# Mutating a minibinder against a nucleotidyl transferase domain

The target was a polymerase nucleotidyl transferase domain-containing protein from Desulfuromonadales.

Target sequence: MKSDEFFKTINNHRSELYRLGVSRIGLFGSAVRNEARSDSDLDFLVEFRPGEKNYDHFFDLAELLESLFGQVDLLTVESVSPVLRKRIFEDARFETIGVGRDAACYFSICRN

Starting minibinder sequence: QSESEKYRRANRLLSYFRDFIESGDPLRDADGREVSVTLGLQYLLVLAEDFERSGDREMAEVVREIRREVIRKANQ

In silico complex, binder last:
């Protein structure tokens, strides 16, 4: 399954991801994963909107991802050590959830 | 989600994690599903932060100690 198909599936669940407090969700490659561990198939990073990070949201998100993709690893972006953060974020592909068309077309003044 | 449900889920999670530490049984989430060490450590990290935020520092420290033990066991 290619990463575009994974993000298509993610986009089919945007409402639930938003309800779980997700601001951004990312997927990153196995090369960075091999530096940490190699016993999981998919590695996800999550950034929660301010005030939305809690155990229940993290647990329910991990359950949702597992139901969609099977066994996964899920890390919060702020839990990644600064040393690894640059490499992971350079390889990661993120989807923004918290600024859906309805919630916040923040932009009428888009910066780019 | 009620406070008693939060503690119940936490207790189930911690029980499975103690089983991993003591016997090498697989790590499991609160629903009994097997999870990787990476995901399990994230569960404990977020759970400890949650207990700290709600003022239960004793439980936060219990969770942090279990997290340290899981790391130690996984590095054997």
């Amino acid at each position: 399954m290619k990463s575009d198909e994974f993000f298509k599936t993610i986009n089919n669940h945007r409402s639930e991801l938003y309800r779980l407090g997700v601001s951004r969700i990312g997927l990153f490659g196995s090369a960075v994963r091999n530096e940490a561990r190699s016993d999981s198939d998919l590695d996800f990073l999550v950034e929660f909107r301010p005030g939305e990070k809690n155990y229940d949201h993290f647990f329910d998100l991990a359950e949702l991802l597992e139901s969609l993709f099977g066994q996964v690893d899920l890390l919060t972006v702020e839990s990644v050590s600064p040393v690894l953060r640059k490499r992971i974020f350079e390889d990661a592909r993120f989807e923004t959830i918290g600024v859906g068309r309805d919630a916040a077309c923040y932009f009428s003044i888009c910066r780019n | 989600q009620s406070e008693s449900e939060k503690y119940r889920r936490a207790n189930r999670l911690l029980s499975y994690f103690r089983d991993f530490i003591e016997s090498g049984d697989p790590l499991r989430d609160a629903d009994g599903r097997e999870v990787s060490v990476t995901l399990g450590l994230q569960y404990l990290l977020v759970l400890a932060e949650d207990f700290e935020r709600s003022g239960d520092r004793e439980m936060a420290e219990v969770v942090r100690e279990i997290r340290r033990e899981v790391i130690r066991k996984a590095n054997q």

Nothing was measured in a lab: every structure and every outcome described here is a computer prediction.

## The binder's loop and the target's F59 and E63

Design 1 made L13M and D31Y in the starting binder, the first incumbent. L13, on helix 1, had rested against the target's Y55, while D31, in the loop, held its negative charge near the target's E63. The prediction came out level, and neither mutation was kept. M13 still lay against Y55, and Y31 leaned on the target's F59 and E63. Replacing a like charge with a ring sounds helpful, but this pair brought no net gain.

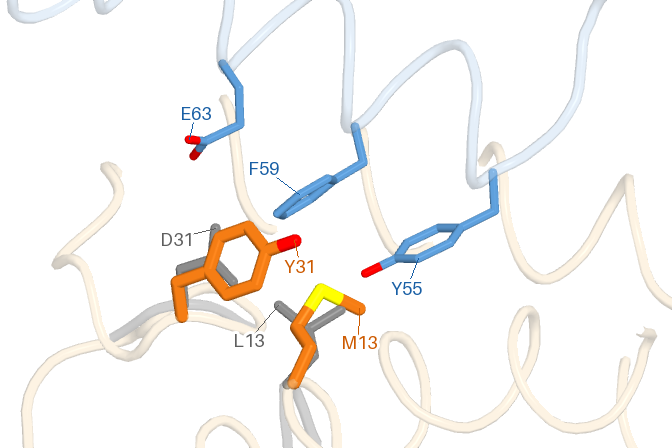
D31Y and L13M beside the target's Y55, F59 and E63, with old side chains in gray, new ones in orange and target residues in blue. Here and below, any dashes link polar atoms that lie close in one sampled model; the text goes by what most predictions agree on, which may be fewer bonds.

Design 2 combined F20Y, at a helix 1 position with no lasting hold on the target, and R33K, at a loop position that had formed a salt bridge with the target's E63. It came out ahead in the prediction and became the incumbent. Y20 stayed out of the interface, while K33 lay against the target's E66 and paired with its charge. The new pairing may have helped, but so might an indirect effect of Y20.

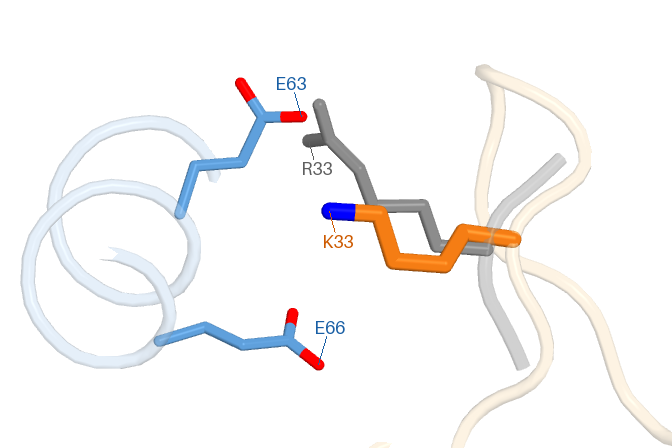
R33K with the target's E63 and E66.

Design 3 carried only D31W, again removing the aspartate near the target's E63. It was predicted to bind more weakly and was dropped. W31 reached the target's F59, but the binder's R9, which touched that ring in the incumbent, no longer did. The bulky indole may have gained its contact at the expense of another.

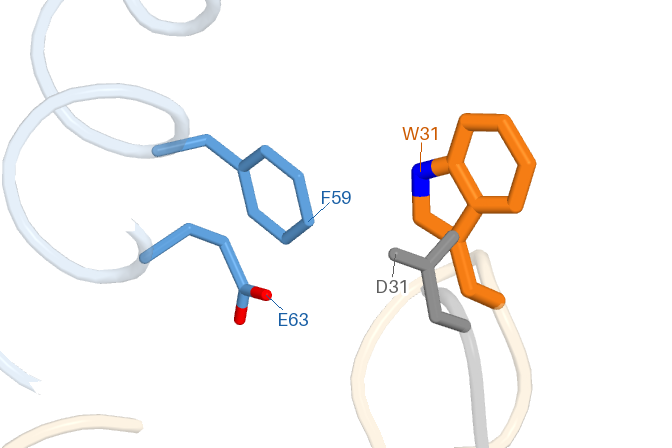
D31W with the target's F59 and E63.

## Across the binder's helices

Design 4 made R67L on helix 3, where the arginine had no regular contact with the target. This design fell behind in the prediction, so R67 stayed. The leucine made no regular contact either, leaving the result unexplained by the interface.

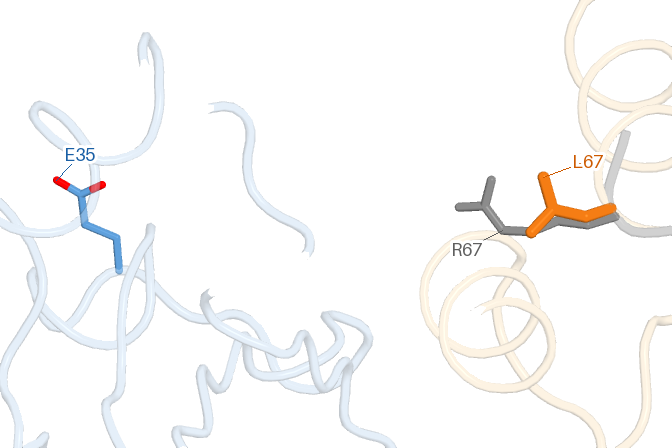
R67L with the target's E35.

Design 5 changed helix 2 with L41F and L47A. L41 had stood apart from the target, whereas L47 pressed against the target's Y55. Predicted binding was far weaker, and both were discarded. F41 also stood apart, and A47 only grazed Y55. The binder's D50 gained a hydrogen bond to the Y55 backbone, but its R9 lost the target's F59 and its Y43 lost the target's A62. Stripping nonpolar cover from Y55 was a plausible cause, although the larger F41 could also have disturbed the binder's fold.

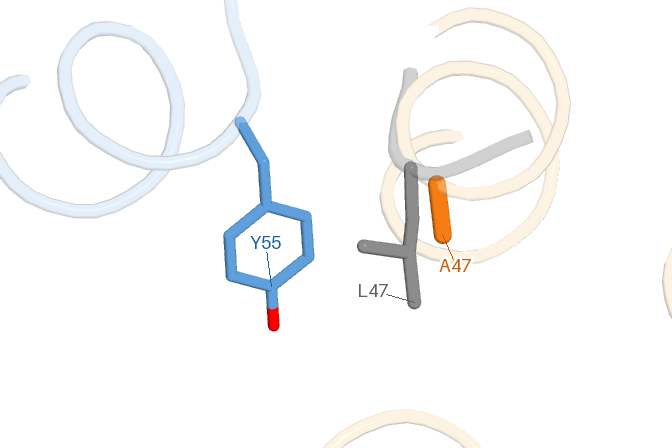
L47A with the target's Y55.

Design 6 paired E22R with Y43H. E22, on helix 1, had made no sustained contact, while Y43, on helix 2, nestled among the target's Y55, F58, F59 and A62. The pair came out far behind in the prediction, and the incumbent stood. R22 made no sustained contact either. H43 kept the aromatic neighbors and hydrogen-bonded to Y55, though it no longer reached A62. The binder also sat differently, with its D29 leaving F59. This design alone could not show which mutation was responsible.

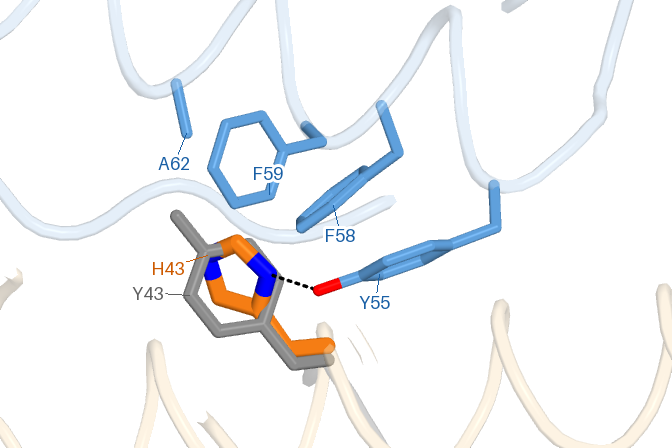
Y43H with the target's Y55, F58, F59 and A62.

Design 7 introduced T38Y on helix 2, where the threonine had fitted against D73 and L75 of a target strand. It was predicted to bind far more weakly and was rejected. The binder could not be placed reliably, so the contacts of Y38 were unknown. A spot that suited a small threonine probably lacked room for a tyrosine ring.

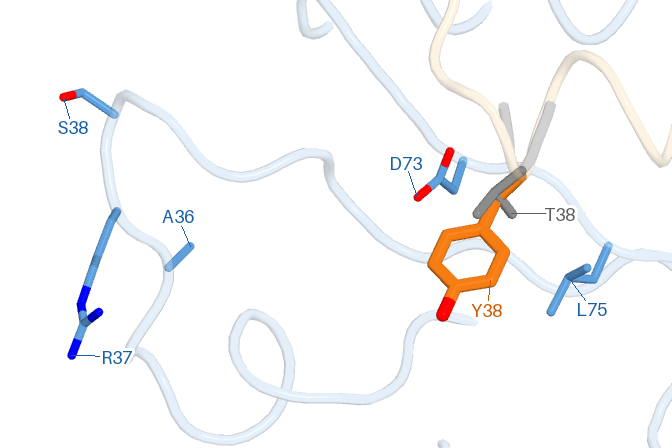
T38Y with the target's A36, R37, S38, D73 and L75.

## The loop and helix 2 at the target's aromatic patch

Design 8 made A30S and K33R in the loop. A30 had just brushed the target's Y55, and K33 had been paired with the target's E66. The prediction was essentially unchanged, so the incumbent kept A30 and K33. S30 skimmed the target's Y55 and F59, R33 returned to the target's E63, and the binder's D50 gained a hydrogen bond to the Y55 backbone. Either positive side chain seemed able to find a glutamate here, which cautioned against crediting lysine alone for design 2.

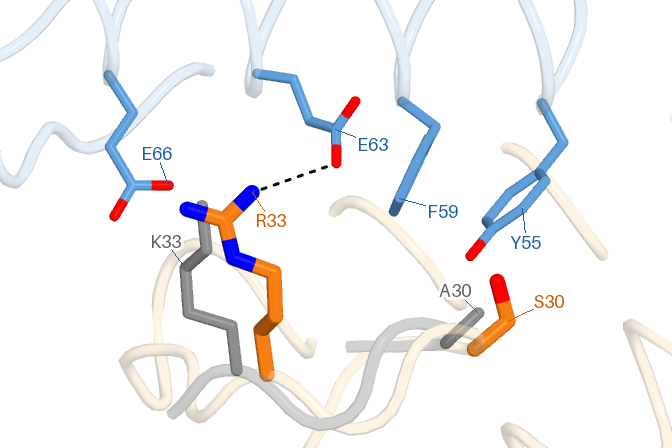
K33R and A30S with the target's Y55, F59, E63 and E66.

Design 9 tested Y43I, replacing the ring that lay among the target's Y55, F58, F59 and A62. The prediction put it far behind, and it was not kept. No trustworthy binding arrangement emerged. Isoleucine is hydrophobic, but its branched shape may have been a poor substitute for a flat ring among aromatic neighbors.

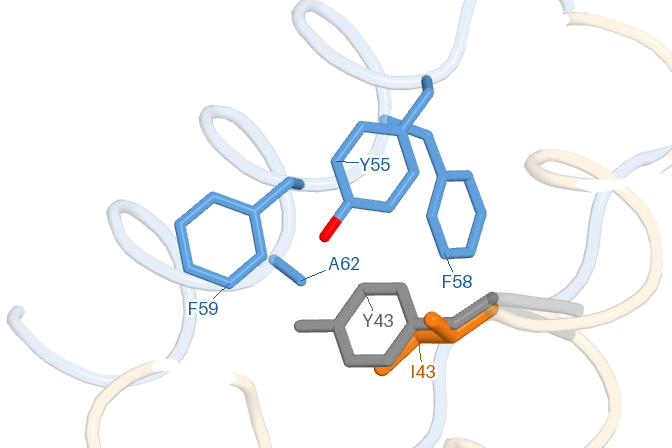
Y43I with the target's Y55, F58, F59 and A62.

Design 10 combined D29W and D50Y. In the loop, D29 had touched the target's F59 and sat near the like charge of its E63. On helix 2, D50 had rested against the target's N54 and Y55. Far weaker binding was predicted, and the incumbent remained. The binder's placement was too uncertain to give new contacts. Either large ring might have crowded a site that had held a short aspartate.

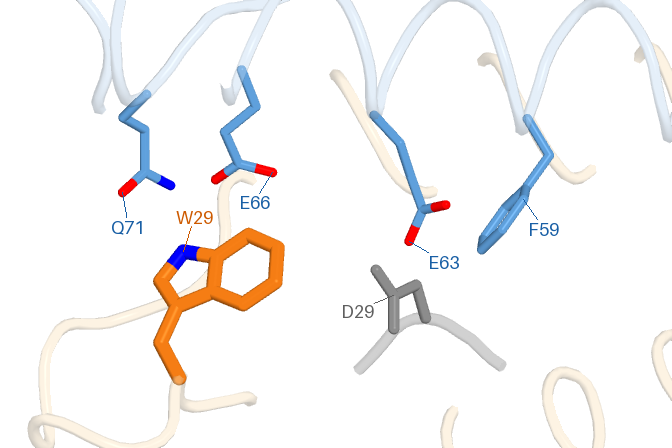
D29W, with the variant overlaid on the earlier design's pose, beside the target's F59, E63, E66 and Q71.

Design 11 made Y43H by itself, at the tyrosine surrounded by the target's Y55, F58, F59 and A62. It was predicted to bind more tightly and took over as the incumbent. H43 stayed against the aromatic residues and added a hydrogen bond to Y55. Elsewhere on the binder, D31 gained contact with F59 and D50 bonded to the Y55 backbone. L13 left Y55, V46 left the target's N54, and E49 approached the like charge of the target's E78.

Histidine probably suited the site because it kept the flat ring that isoleucine lacked while offering a well-placed polar atom. Since design 6 had been built on the same incumbent, its loss now pointed to E22R, alone or in combination with H43.

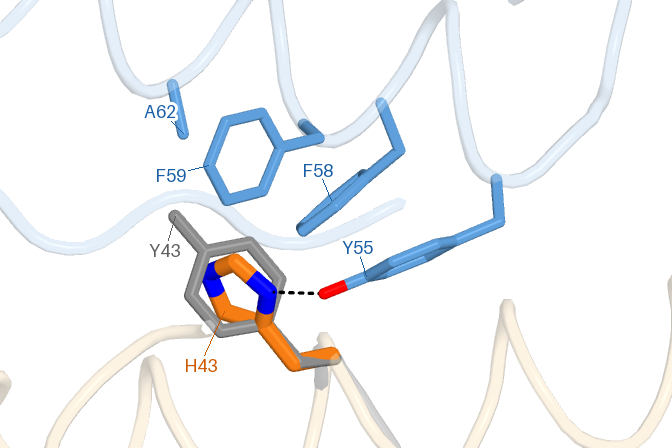
Y43H alone with the target's Y55, F58, F59 and A62.

Design 12 made D29N at the loop aspartate that touched the target's F59 and lay close to its E63. This one came out ahead in the prediction and became the new incumbent. N29 kept the F59 contact and hydrogen-bonded to E63, and the binder's E49 was no longer near the target's E78. Asparagine is nearly the same shape as aspartate, but it is neutral and can donate hydrogen bonds. It likely turned a repulsion into an attraction without upsetting the fit.

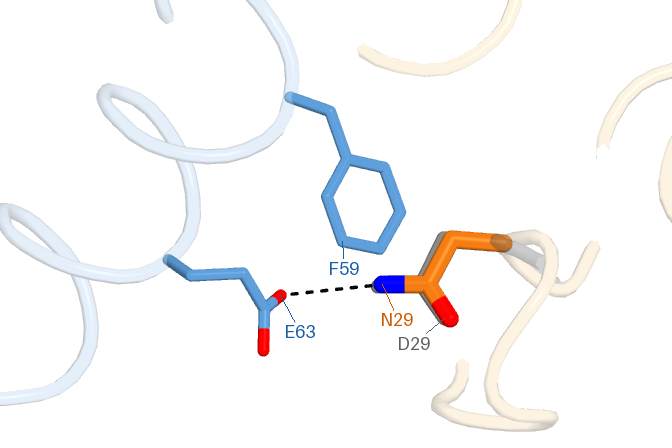
D29N with the target's F59 and E63.

## The target's strand and the binder's loop

Design 13 shortened a helix 2 side chain with Q42N. The glutamine had lain against the target's F58 and L75 and hydrogen-bonded to both the T76 backbone and S79. Predicted binding was weaker, so Q42 stayed. N42 still touched L75 and bonded to the target's L74 backbone, but it lost F58, T76 and S79. With one methylene fewer, the amide apparently could not reach its former partners.

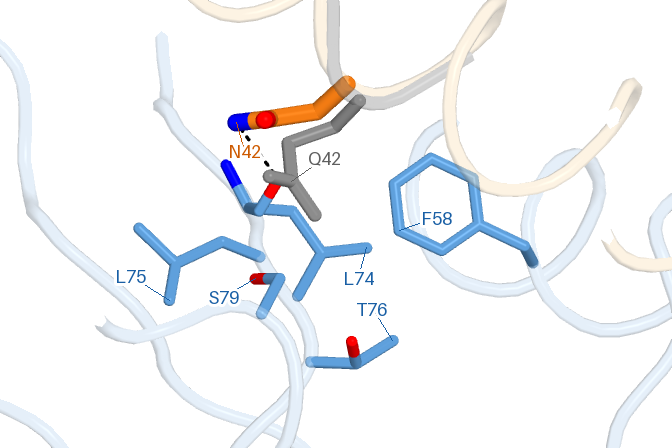
Q42N with the target's F58, L74, L75, T76 and S79.

Design 14 altered the loop with N29Q and E34R. N29 had engaged the target's F59 and E63, whereas E34 had only grazed the target's Q71. The design landed far behind in the prediction and was set aside. Q29 had no stable contact, and R34 only brushed the target's E66. The binder's D31 also lost F59, and its K33 lost a salt bridge that the incumbent made with E63. The longer glutamine may have unseated the loop, though a role for R34 could not be excluded.

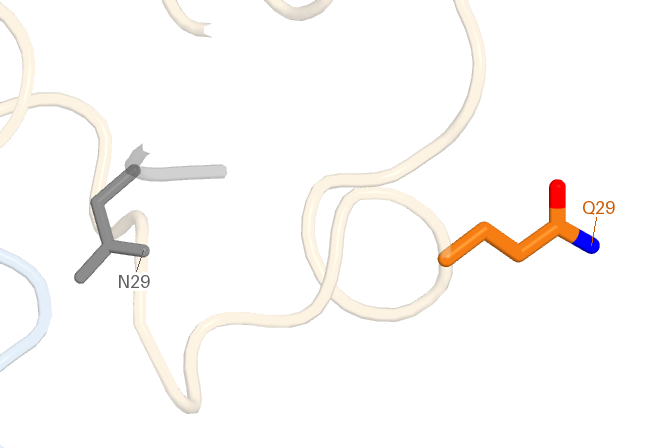
N29Q, with the old binder overlaid on the new pose and no target residue near enough to be drawn.

Design 15 brought L39K and Q42R into helix 2. L39 had been tucked against the target's F58 and L74, near the hydrogen bonds from Q42 to the target's T76 and S79. It was predicted to bind far more weakly, and neither mutation survived. No dependable complex was obtained. Burying a charge among nonpolar residues is costly, and arginine may have been too long for the glutamine's site, so either change could have been the cause.

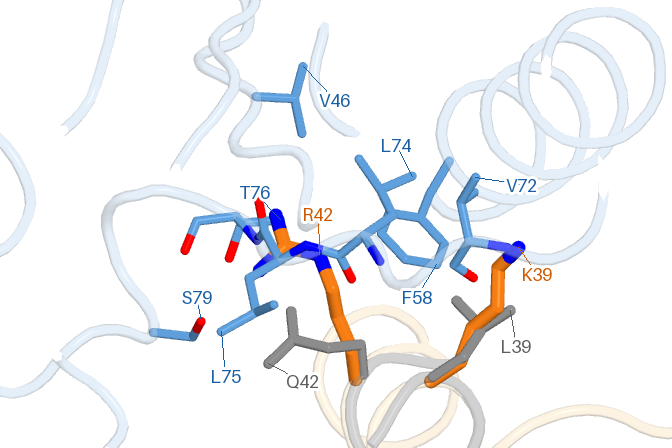
Q42R and L39K, with the variant overlaid on the earlier design's pose, beside the target's V46, F58, V72, L74, L75, T76 and S79.

Design 16 made Q42W alone, replacing the glutamine that spanned the target's F58, L75, T76 and S79. It came out far behind in the prediction, leaving the incumbent in place. Where the binder would sit was unclear. Tryptophan was probably too bulky and could not reproduce the amide's hydrogen bonds. Together with Q42N, this suggested that the site was selective for both size and polar groups.

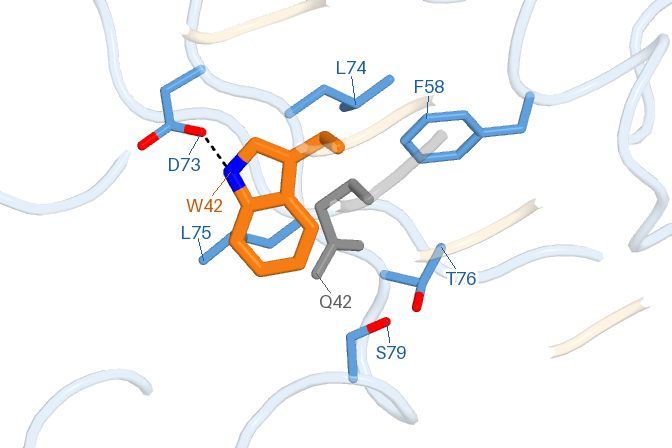
Q42W with the target's F58, D73, L74, L75, T76 and S79.

## From the rim to the center of the interface

Design 17 made R53K on helix 2, where the binder's arginine had only lightly touched the target's K53. The prediction was about even, so the arginine was retained. The new lysine hydrogen-bonded to the backbone of the target's K53. A bond at an exposed edge competes with water, which may be why it added nothing evident.

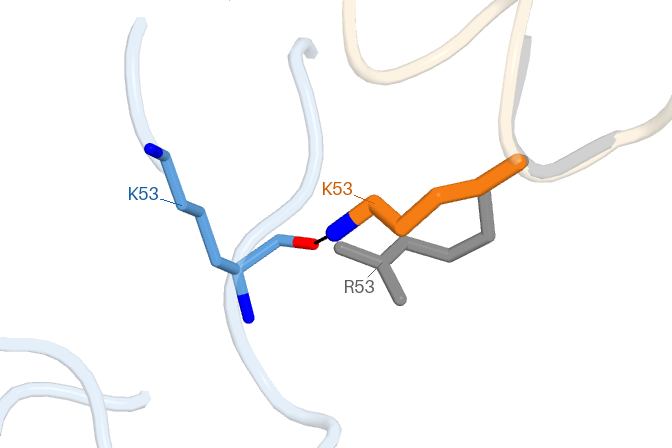
The binder's R53K with the target's K53.

Design 18 combined S2R, at the start of helix 1, with E34K in the loop. S2 had made no persistent contact, and E34 had just skimmed the target's Q71. Tighter binding was predicted, and this design became the incumbent. R2 only brushed the target's D56, and K34 had no persistent partner, so direct contacts explained little. Both mutations made the binder more positive, which may have suited an acidic target face bearing D56, D60, E63 and E66. Neither was tested alone.

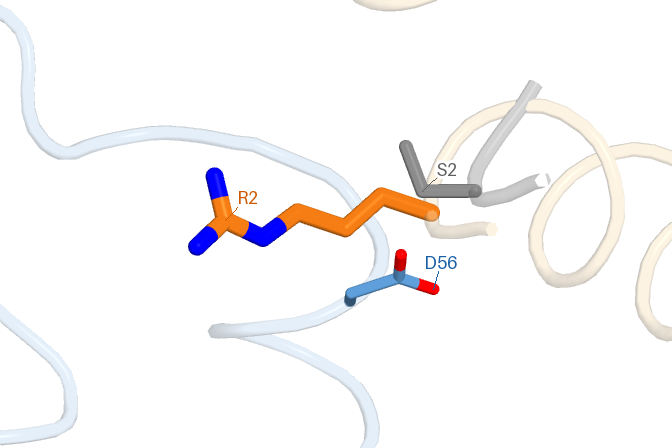
S2R with the target's D56.

Design 19 tried Q42N on the new incumbent, whose glutamine still touched the target's F58 and L75 and bonded to its T76 and S79. It came out behind in the prediction and was not adopted. As in design 13, N42 bonded to the target's L74 backbone and kept L75 while losing the other partners. The repeat supported the idea that glutamine's reach mattered.

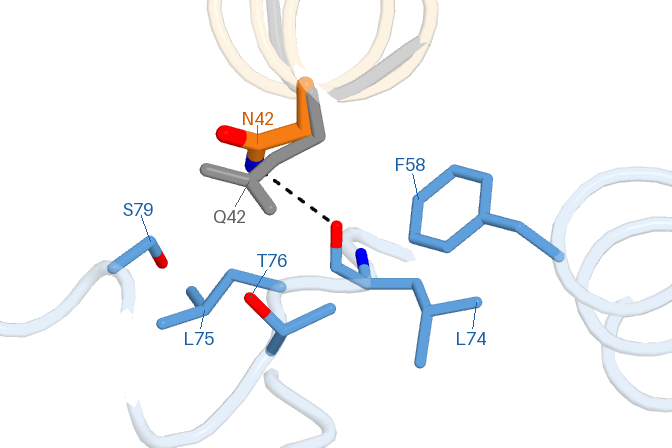
Q42N in design 19 with the target's F58, L74, L75, T76 and S79.

## What the target wants from a binder

The best design overall was design 18, carrying S2R, F20Y, D29N, R33K, E34K and Y43H. It was predicted to bind far more tightly than the starting binder, and its interface was modelled with confidence.

Final sequence: QRESEKYRRANRLLSYFRDYIESGDPLRNADGKKVSVTLGLQHLLVLAEDFERSGDREMAEVVREIRREVIRKANQ

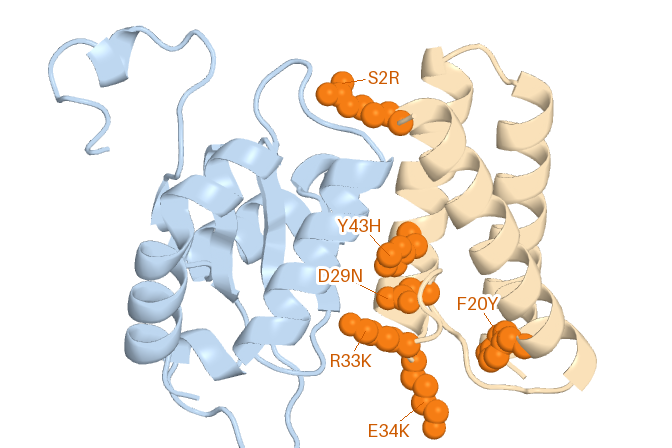
The whole final complex, with the target in pale blue, the binder in pale orange and side chains that differ from the start as orange spheres.

The predictions favored covering the target's Y55, F58 and F59 with the binder's helix 2. Position 43 did best with histidine, a small ring that could also hydrogen-bond to Y55. The binder's nonpolar L39, V46 and L47 surrounded it, with D50 bonding to the Y55 backbone, although none of these was mutated alone. Along the target's D73 to S79, the predictions favored glutamine at binder position 42 and the small threonine at 38, beside a hydrogen bond from the binder's S36 to D73.

Toward the target's acidic face, they favored a short, neutral hydrogen-bond donor at position 29 and accepted lysine or arginine at 33. In the final model, the binder's R9 paired with the target's D56 and D60, its K33 with E63 and E66, and its E49 with the target's K53.

The predictions argued against bulky rings at binder positions 31 (tryptophan), 38 and 42, a shorter amide at 42, and isoleucine at 43. Less directly, they warned against enlarging 29 or 50, charging 39 or trimming 47. Added positive charge was no general remedy, as E22R suggested, and R67L showed that even a residue outside the interface could weaken predicted binding.